Researcher: The surface this binder covers is a patch of helices and flanking loops on a phage tail protein, where methionines and a valine lie among charged side chains. The binder is an 81-residue miniprotein.

Target: MQTNEYVDVYLTVSGDTWDIISYKVYGDENYVKELMEANPSYMSITIFPSGIDIIIPDIEIKDTSAQLPWKEE

Starting design: GKSSSKKLSKKSKEAIKTWYPVIEKNVKGGNLTIGAAFGFVNSVVKDMPDYDKPKYITSEEELEEVLDDMKEIYDDVIKDQ

A model of the two together, with the target as the first chain:
Amino acid sequence: MQTNEYVDVYLTVSGDTWDIISYKVYGDENYVKELMEANPSYMSITIFPSGIDIIIPDIEIKDTSAQLPWKEE
Amino acid sequence: GKSSSKKLSKKSKEAIKTWYPVIEKNVKGGNLTIGAAFGFVNSVVKDMPDYDKPKYITSEEELEEVLDDMKEIYDDVIKDQ
Repeated sequence: MQTNEYVDVYLTVSGDTWDIISYKVYGDENYVKELMEANPSYMSITIFPSGIDIIIPDIEIKDTSAQLPWKEE
Repeated sequence: GKSSSKKLSKKSKEAIKTWYPVIEKNVKGGNLTIGAAFGFVNSVVKDMPDYDKPKYITSEEELEEVLDDMKEIYDDVIKDQ
């Protein structure tokens, strides 16, 4: 689905971490590496301040292969 | 284990060089949930085609062992430069 900007951007809130952002924008905390790769200037940040624009890449959700995310049991 | 660090391909060593400092800050610093930490480290291992210890991380004990192993590999890669 296209937005009016070609790319989705997420504006951080204070206390965000990469996994929180991944969960908010993809519904899944497992795309931290992909987010970092799209935002290399912020790779050194662990806990975000408010007000940073994070580029949200359009990624294909393919976590059914041999990769084992943590079970939610 | 130091046995895997000396045998790794250039691609695997480059992945460690790029990602270990980021892993250290986020995963060892406790700034990710445990599930996100598994996903992140497993995705980095996927970029290391000849790393298989383990091939897929499924427990917290394995995660800590891989992180220690990655640190050792990282230190070796930096020394070779």

Modeller: The binder meets that patch with helix 1, helix 2 and the loop between them. All structures and outcomes here are computed rather than measured, with each effect drawn from comparing predicted interfaces.

Researcher: Should the binder mutation L32T be considered a gain of binding?

Modeller: No, it is predicted to lose binding. The loop leucine rests against target D19, whereas threonine only grazes target T46, perhaps being too short to fill the same space. The starting design remains the current lead.

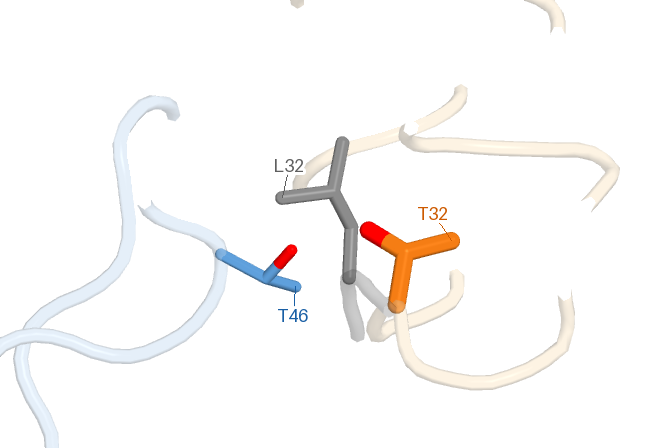
L32T near target T46, with the old binder overlaid on the new pose, the old side chain gray, the new one orange and target residues blue. The close-ups each come from a single predicted structure, whose polar contacts are dashed; the text counts only contacts that most of the models share.

Researcher: How does predicted affinity change with Y56F?

Modeller: It holds steady, so the mutation is not kept. The loop tyrosine brushes target A66, L68 and P69, and phenylalanine settles against P69. Binder K25 also gains contacts with target S44 and T46, without net benefit.

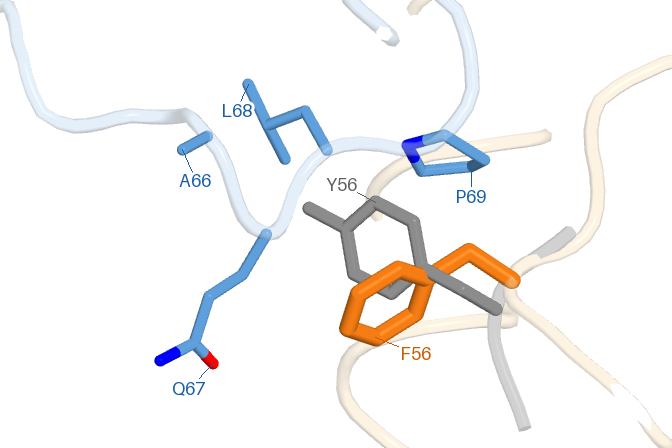
Y56F beside target A66, Q67, L68 and P69.

Researcher: Is G39S affinity-enhancing, affinity-reducing or neutral?

Modeller: Affinity-enhancing, as modelled. Glycine in helix 2 hardly reaches target N30, but serine lies against it and hydrogen-bonds to its backbone, and the pose shifts. A small hydroxyl seems well suited to this target loop. This design becomes the current lead.

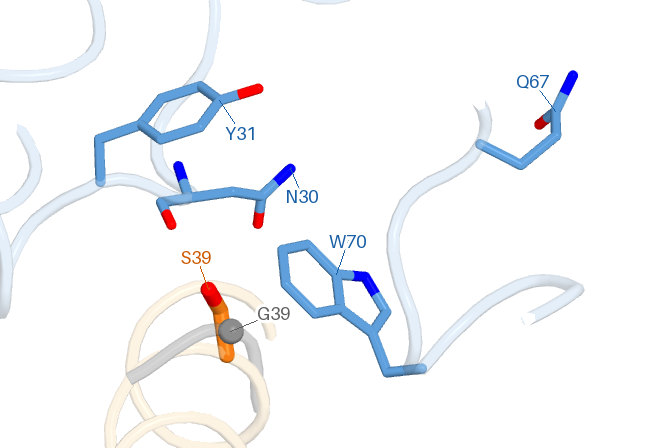
G39S with target N30, Y31, Q67 and W70.

Researcher: Rate W19Y: helps, hurts or neutral?

Modeller: It hurts predicted binding badly. Tryptophan in helix 1 spans target K33, M36, E37 and M43, while the smaller tyrosine keeps only K33. The pose shifts, and although new contacts form elsewhere, binder V22 loses target M36 and binder N26 loses target T46. In this design, the larger ring may hold helix 1 in place.

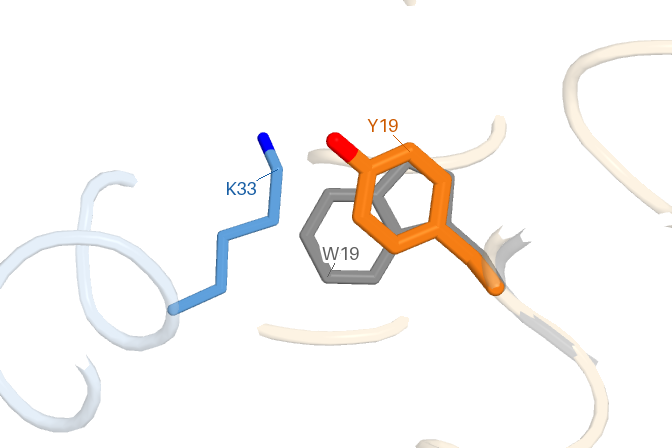
W19Y beside target K33, with the old binder overlaid on the new pose.

Researcher: True or false: relative to the current lead, I57L would favor binding.

Modeller: False; it is predicted to disfavor binding. Neither side chain at this loop position makes lasting contact with the target, so the contacts do not explain the loss.

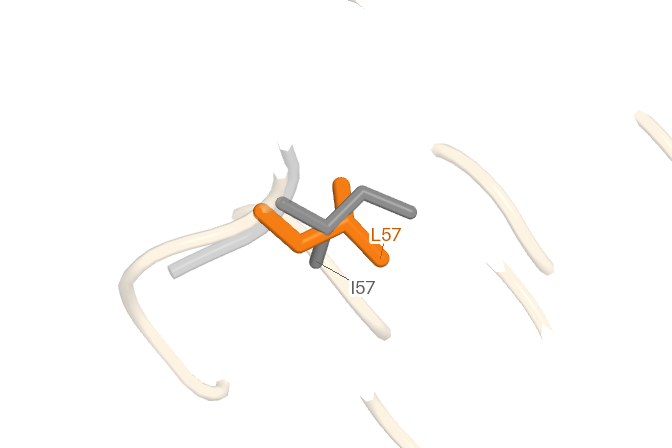
I57L, with the old binder overlaid on the new pose and no target residue close enough to draw.

Researcher: Is S43Y a gain-of-binding mutation?

Modeller: No, predicted binding drops sharply. Serine in helix 2 sits against target K33, and with tyrosine the binder cannot be placed reliably. The ring is probably too bulky there.

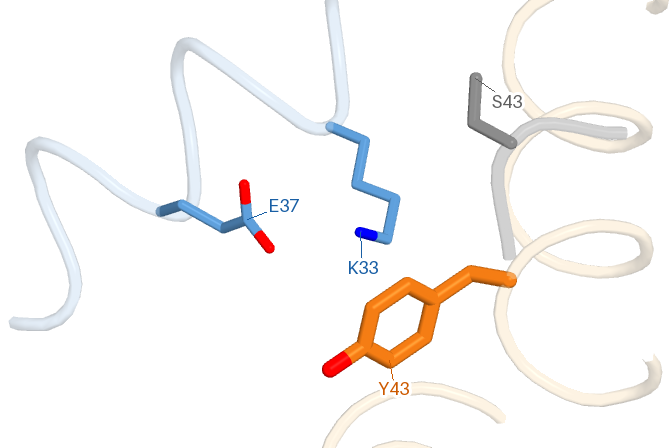
S43Y overlaid on the earlier pose, near target K33 and E37.

Researcher: Describe the change in predicted affinity from A36G.

Modeller: It stays about level. Alanine in helix 2 nestles against target D19 and E29, and its backbone hydrogen-bonds to E29; glycine only skims them. Binder T33 trades a hydrogen bond to target E29 for one to D19, and binder S39 loses its bond to target N30. New packing by binder D47 and Y56 may compensate. Alanine stays.

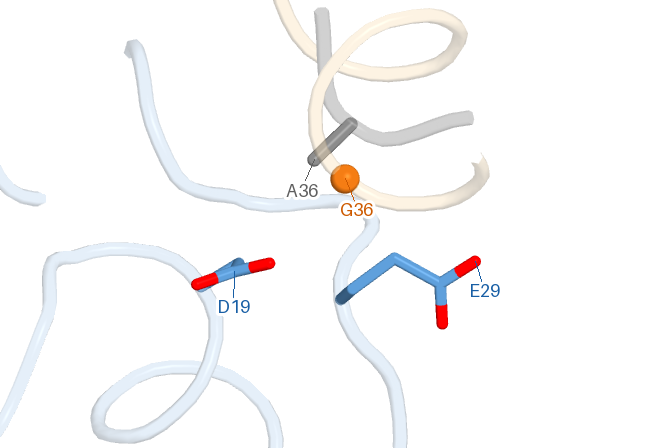
A36G beside target D19 and E29.

Researcher: How would you classify N26D together with A36N?

Modeller: Strongly affinity-reducing in the prediction, with a different pose. Binder position 26, in helix 1, moves from target T46 to M43. Binder position 36 leaves target D19 and E29 for M36 and hydrogen bonds to the M43 and I45 backbone. Asparagine may not fit alanine's space, but neither mutation is isolated.

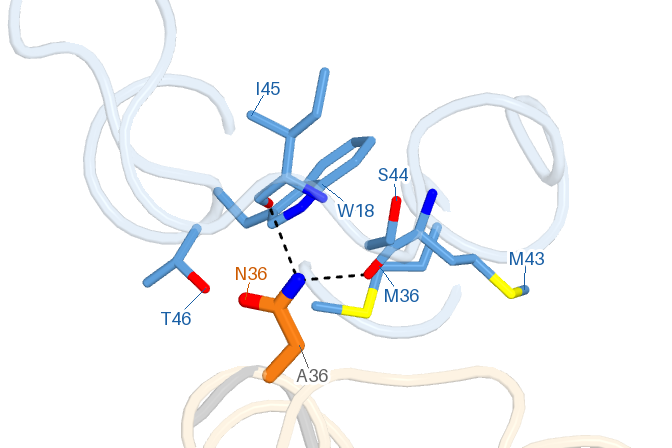
A36N near target M36, M43 and I45, with the old binder overlaid on the new pose.

Researcher: Do T18M, A36Y and V44W together help, hurt or change nothing?

Modeller: They greatly hurt computed binding, leaving no dependable pose. In the current lead, binder T18 grazes target M43, binder A36 meets target D19 and E29, and binder V44 meets target K33. All three grow, so crowding is plausible, though its source is unclear.

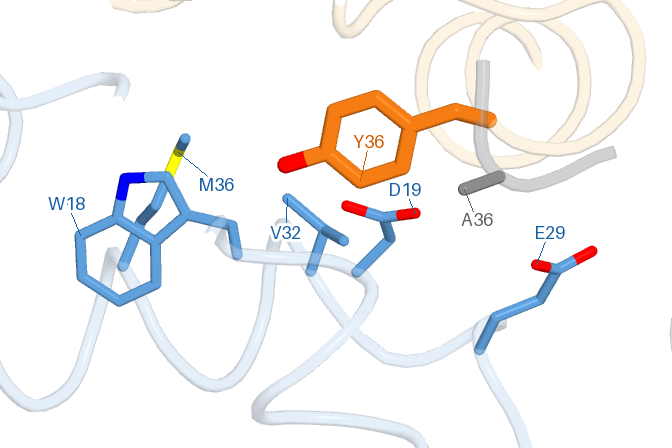
A36Y overlaid on the earlier pose, near target W18, D19 and E29.

Researcher: True or false: S43A would favor binding.

Modeller: False; predicted binding is essentially unaffected. Alanine leans on target K33 as serine does. Given the tyrosine result, small size appears to matter more here than the hydroxyl. Serine is retained.

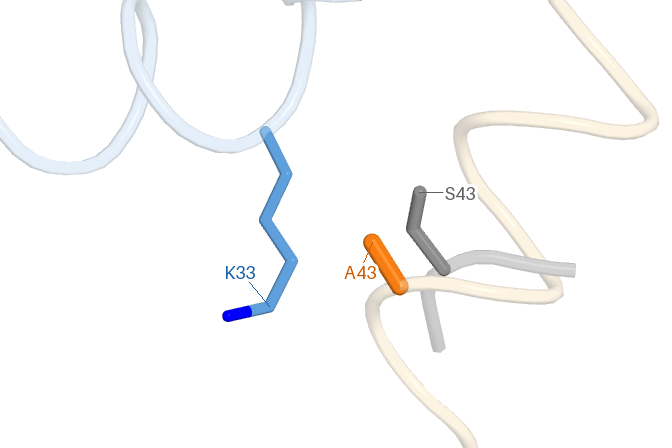
S43A beside target K33.

Researcher: Should F40Y with Y56D count as a gain of binding?

Modeller: No, the modelled loss is large and the pose becomes uncertain. Binder F40, in helix 2, lies on target V32, K33 and M36, a largely greasy surface that may not accommodate a hydroxyl. Binder Y56 has no stable target contact in the current lead, but a new charge there could also contribute.

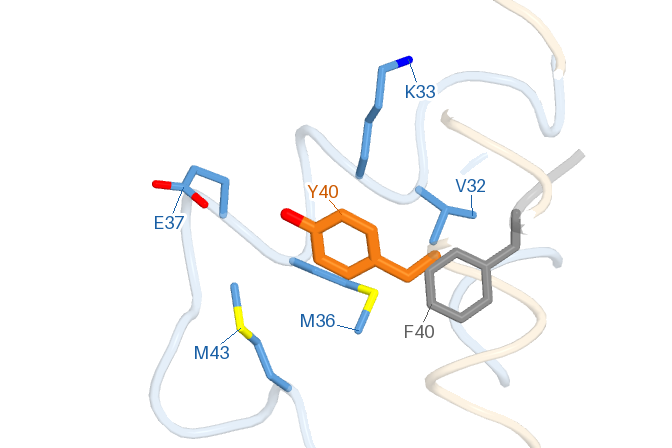
F40Y among target V32, K33, M36, E37 and M43.

Researcher: What happens to predicted affinity with F40E?

Modeller: It falls steeply, and no clear pose emerges. Glutamate replaces the ring with a charge that would probably be costly to bury against target V32 and M36, even with target K33 nearby.

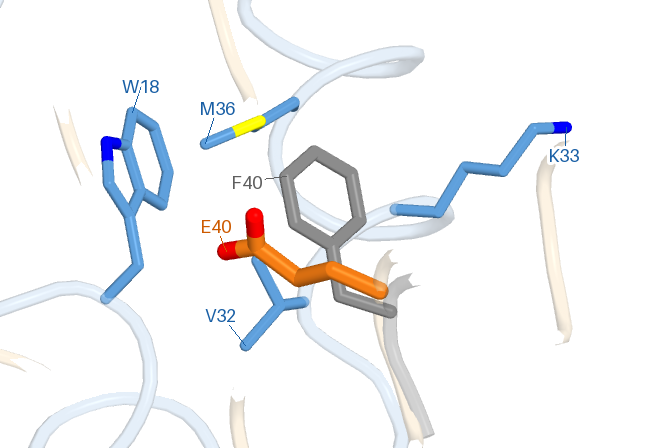
F40E overlaid on the earlier pose, near target W18, V32, K33 and M36.

Researcher: Classify L32Y combined with D47M.

Modeller: Severely affinity-reducing, as predicted, with no trustworthy placement. Binder L32 normally rests on target D19, while binder D47 in helix 2 forms a salt bridge with target K33, close to the like charge of target E37. Methionine cannot make that bridge, and tyrosine may crowd the loop; either could be responsible.

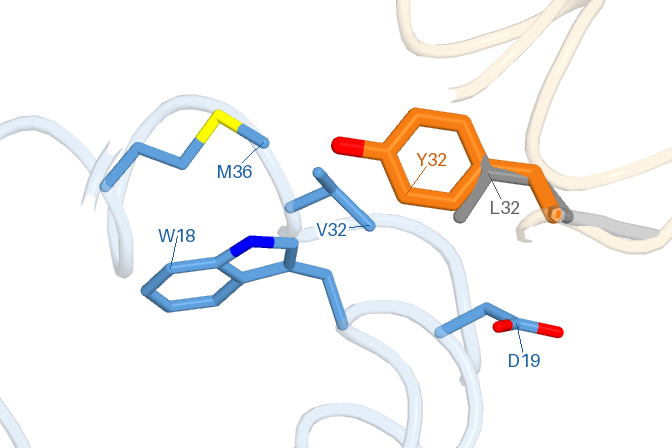
L32Y overlaid on the earlier pose, near target W18, D19, V32 and M36.

Researcher: How do you rate F40S?

Modeller: It hurts expected binding heavily, again without a reliable pose. Serine is presumably too small and polar to cover target V32, K33 and M36. Every replacement tried here is more polar than phenylalanine, which suggests a need for nonpolar packing.

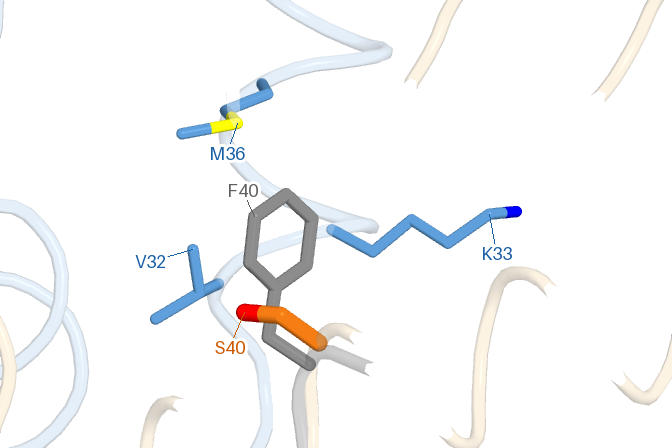
F40S overlaid on the earlier pose, near target V32, K33 and M36.

Researcher: True or false: V22P with N31Y would favor binding.

Modeller: True, by prediction, and both join G39S in the current lead. The partners are unchanged: proline in helix 1 touches target M36 and M43, and the loop tyrosine touches target T46 and I47. The aromatic ring may cover that target loop better than asparagine. Proline often disrupts helices, yet here it keeps valine's nonpolar contacts. Neither mutation can be credited alone.

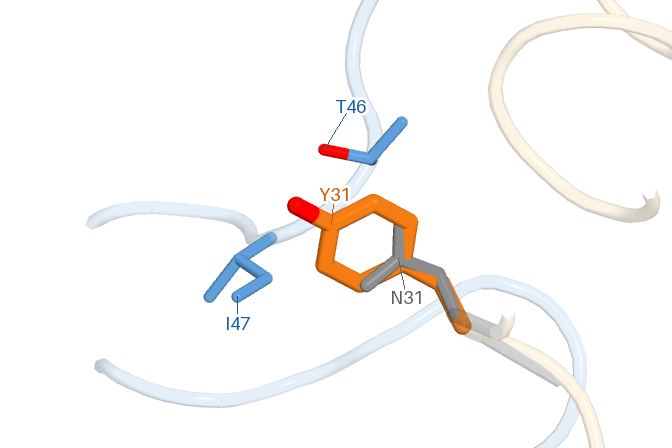
N31Y beside target T46 and I47.

Researcher: Do G1S, W19Y and I57V together make a gain-of-binding design?

Modeller: Yes, it gains predicted binding and becomes the current lead. Binder loop positions 1 and 57 have no persistent target contact before or after. Binder Y19 gives up target M36 and E37 but keeps K33 and M43. Binder T18 now presses on target M43, and binder D47 is no longer close to the like-charged target E37. W19Y alone is strongly unfavorable in the earlier design, so its effect may depend on binder P22 and Y31, or on the accompanying mutations.

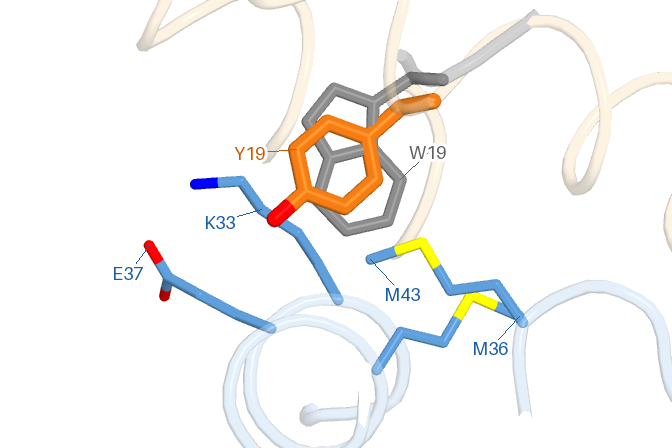
W19Y with target K33, M36, E37 and M43.

Researcher: Describe the change in predicted affinity from P22M with T33K.

Modeller: It falls a long way. Methionine keeps proline's contacts with target M36 and M43. At binder loop position 33, lysine preserves the backbone hydrogen bond to target D19 but loses threonine's bond to target E29, despite its complementary charge. Binder T18 and Y19 both lose target M43, with Y19 turning to target E37. Either set of losses could matter, and neither mutation is kept.

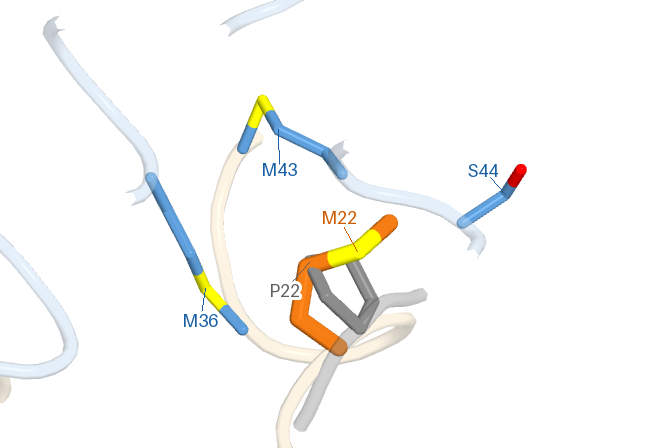
P22M beside target M36, M43 and S44.

Researcher: Which design is best overall?

Modeller: The one carrying G1S, W19Y, V22P, N31Y, G39S and I57V. Its interface is confidently modelled, and its predicted binding is far better than the starting design's.

Final design: SKSSSKKLSKKSKEAIKTYYPPIEKNVKGGYLTIGAAFSFVNSVVKDMPDYDKPKYVTSEEELEEVLDDMKEIYDDVIKDQ

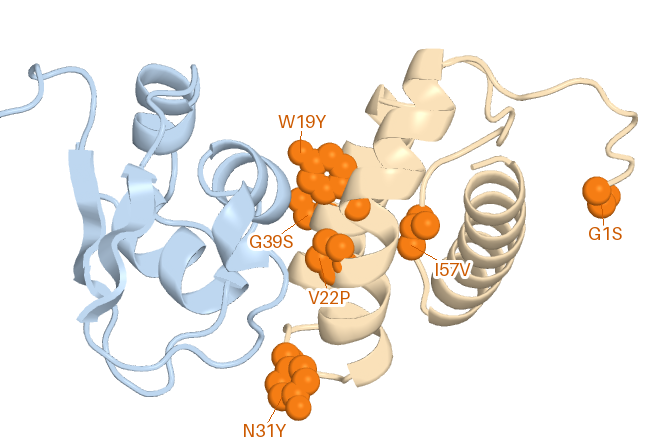
The final complex, with the target pale blue, the binder pale orange and side chains that differ from the start as orange spheres.

Researcher: What does this target want from a binder?

Modeller: The predictions favor a nonpolar center, with binder F40 over target V32, K33 and M36. Beside it, they favor an aromatic at binder position 19 reaching target K33 and M43, supported by binder T18 and P22 on the target's methionine surface. In the binder's loop, Y31 covers target T46 and I47, and leucine is preferred to threonine at position 32.

Around that center, they favor short polar side chains: binder T33 bonding to target D19 and E29, binder S39 to target N30, and binder D47 pairing with target K33. They favor keeping binder positions 36 and 43 small, and disfavor polar or charged replacements for binder F40. Designs that replace binder T33 or D47 also fare poorly, though that evidence comes only from combined mutations.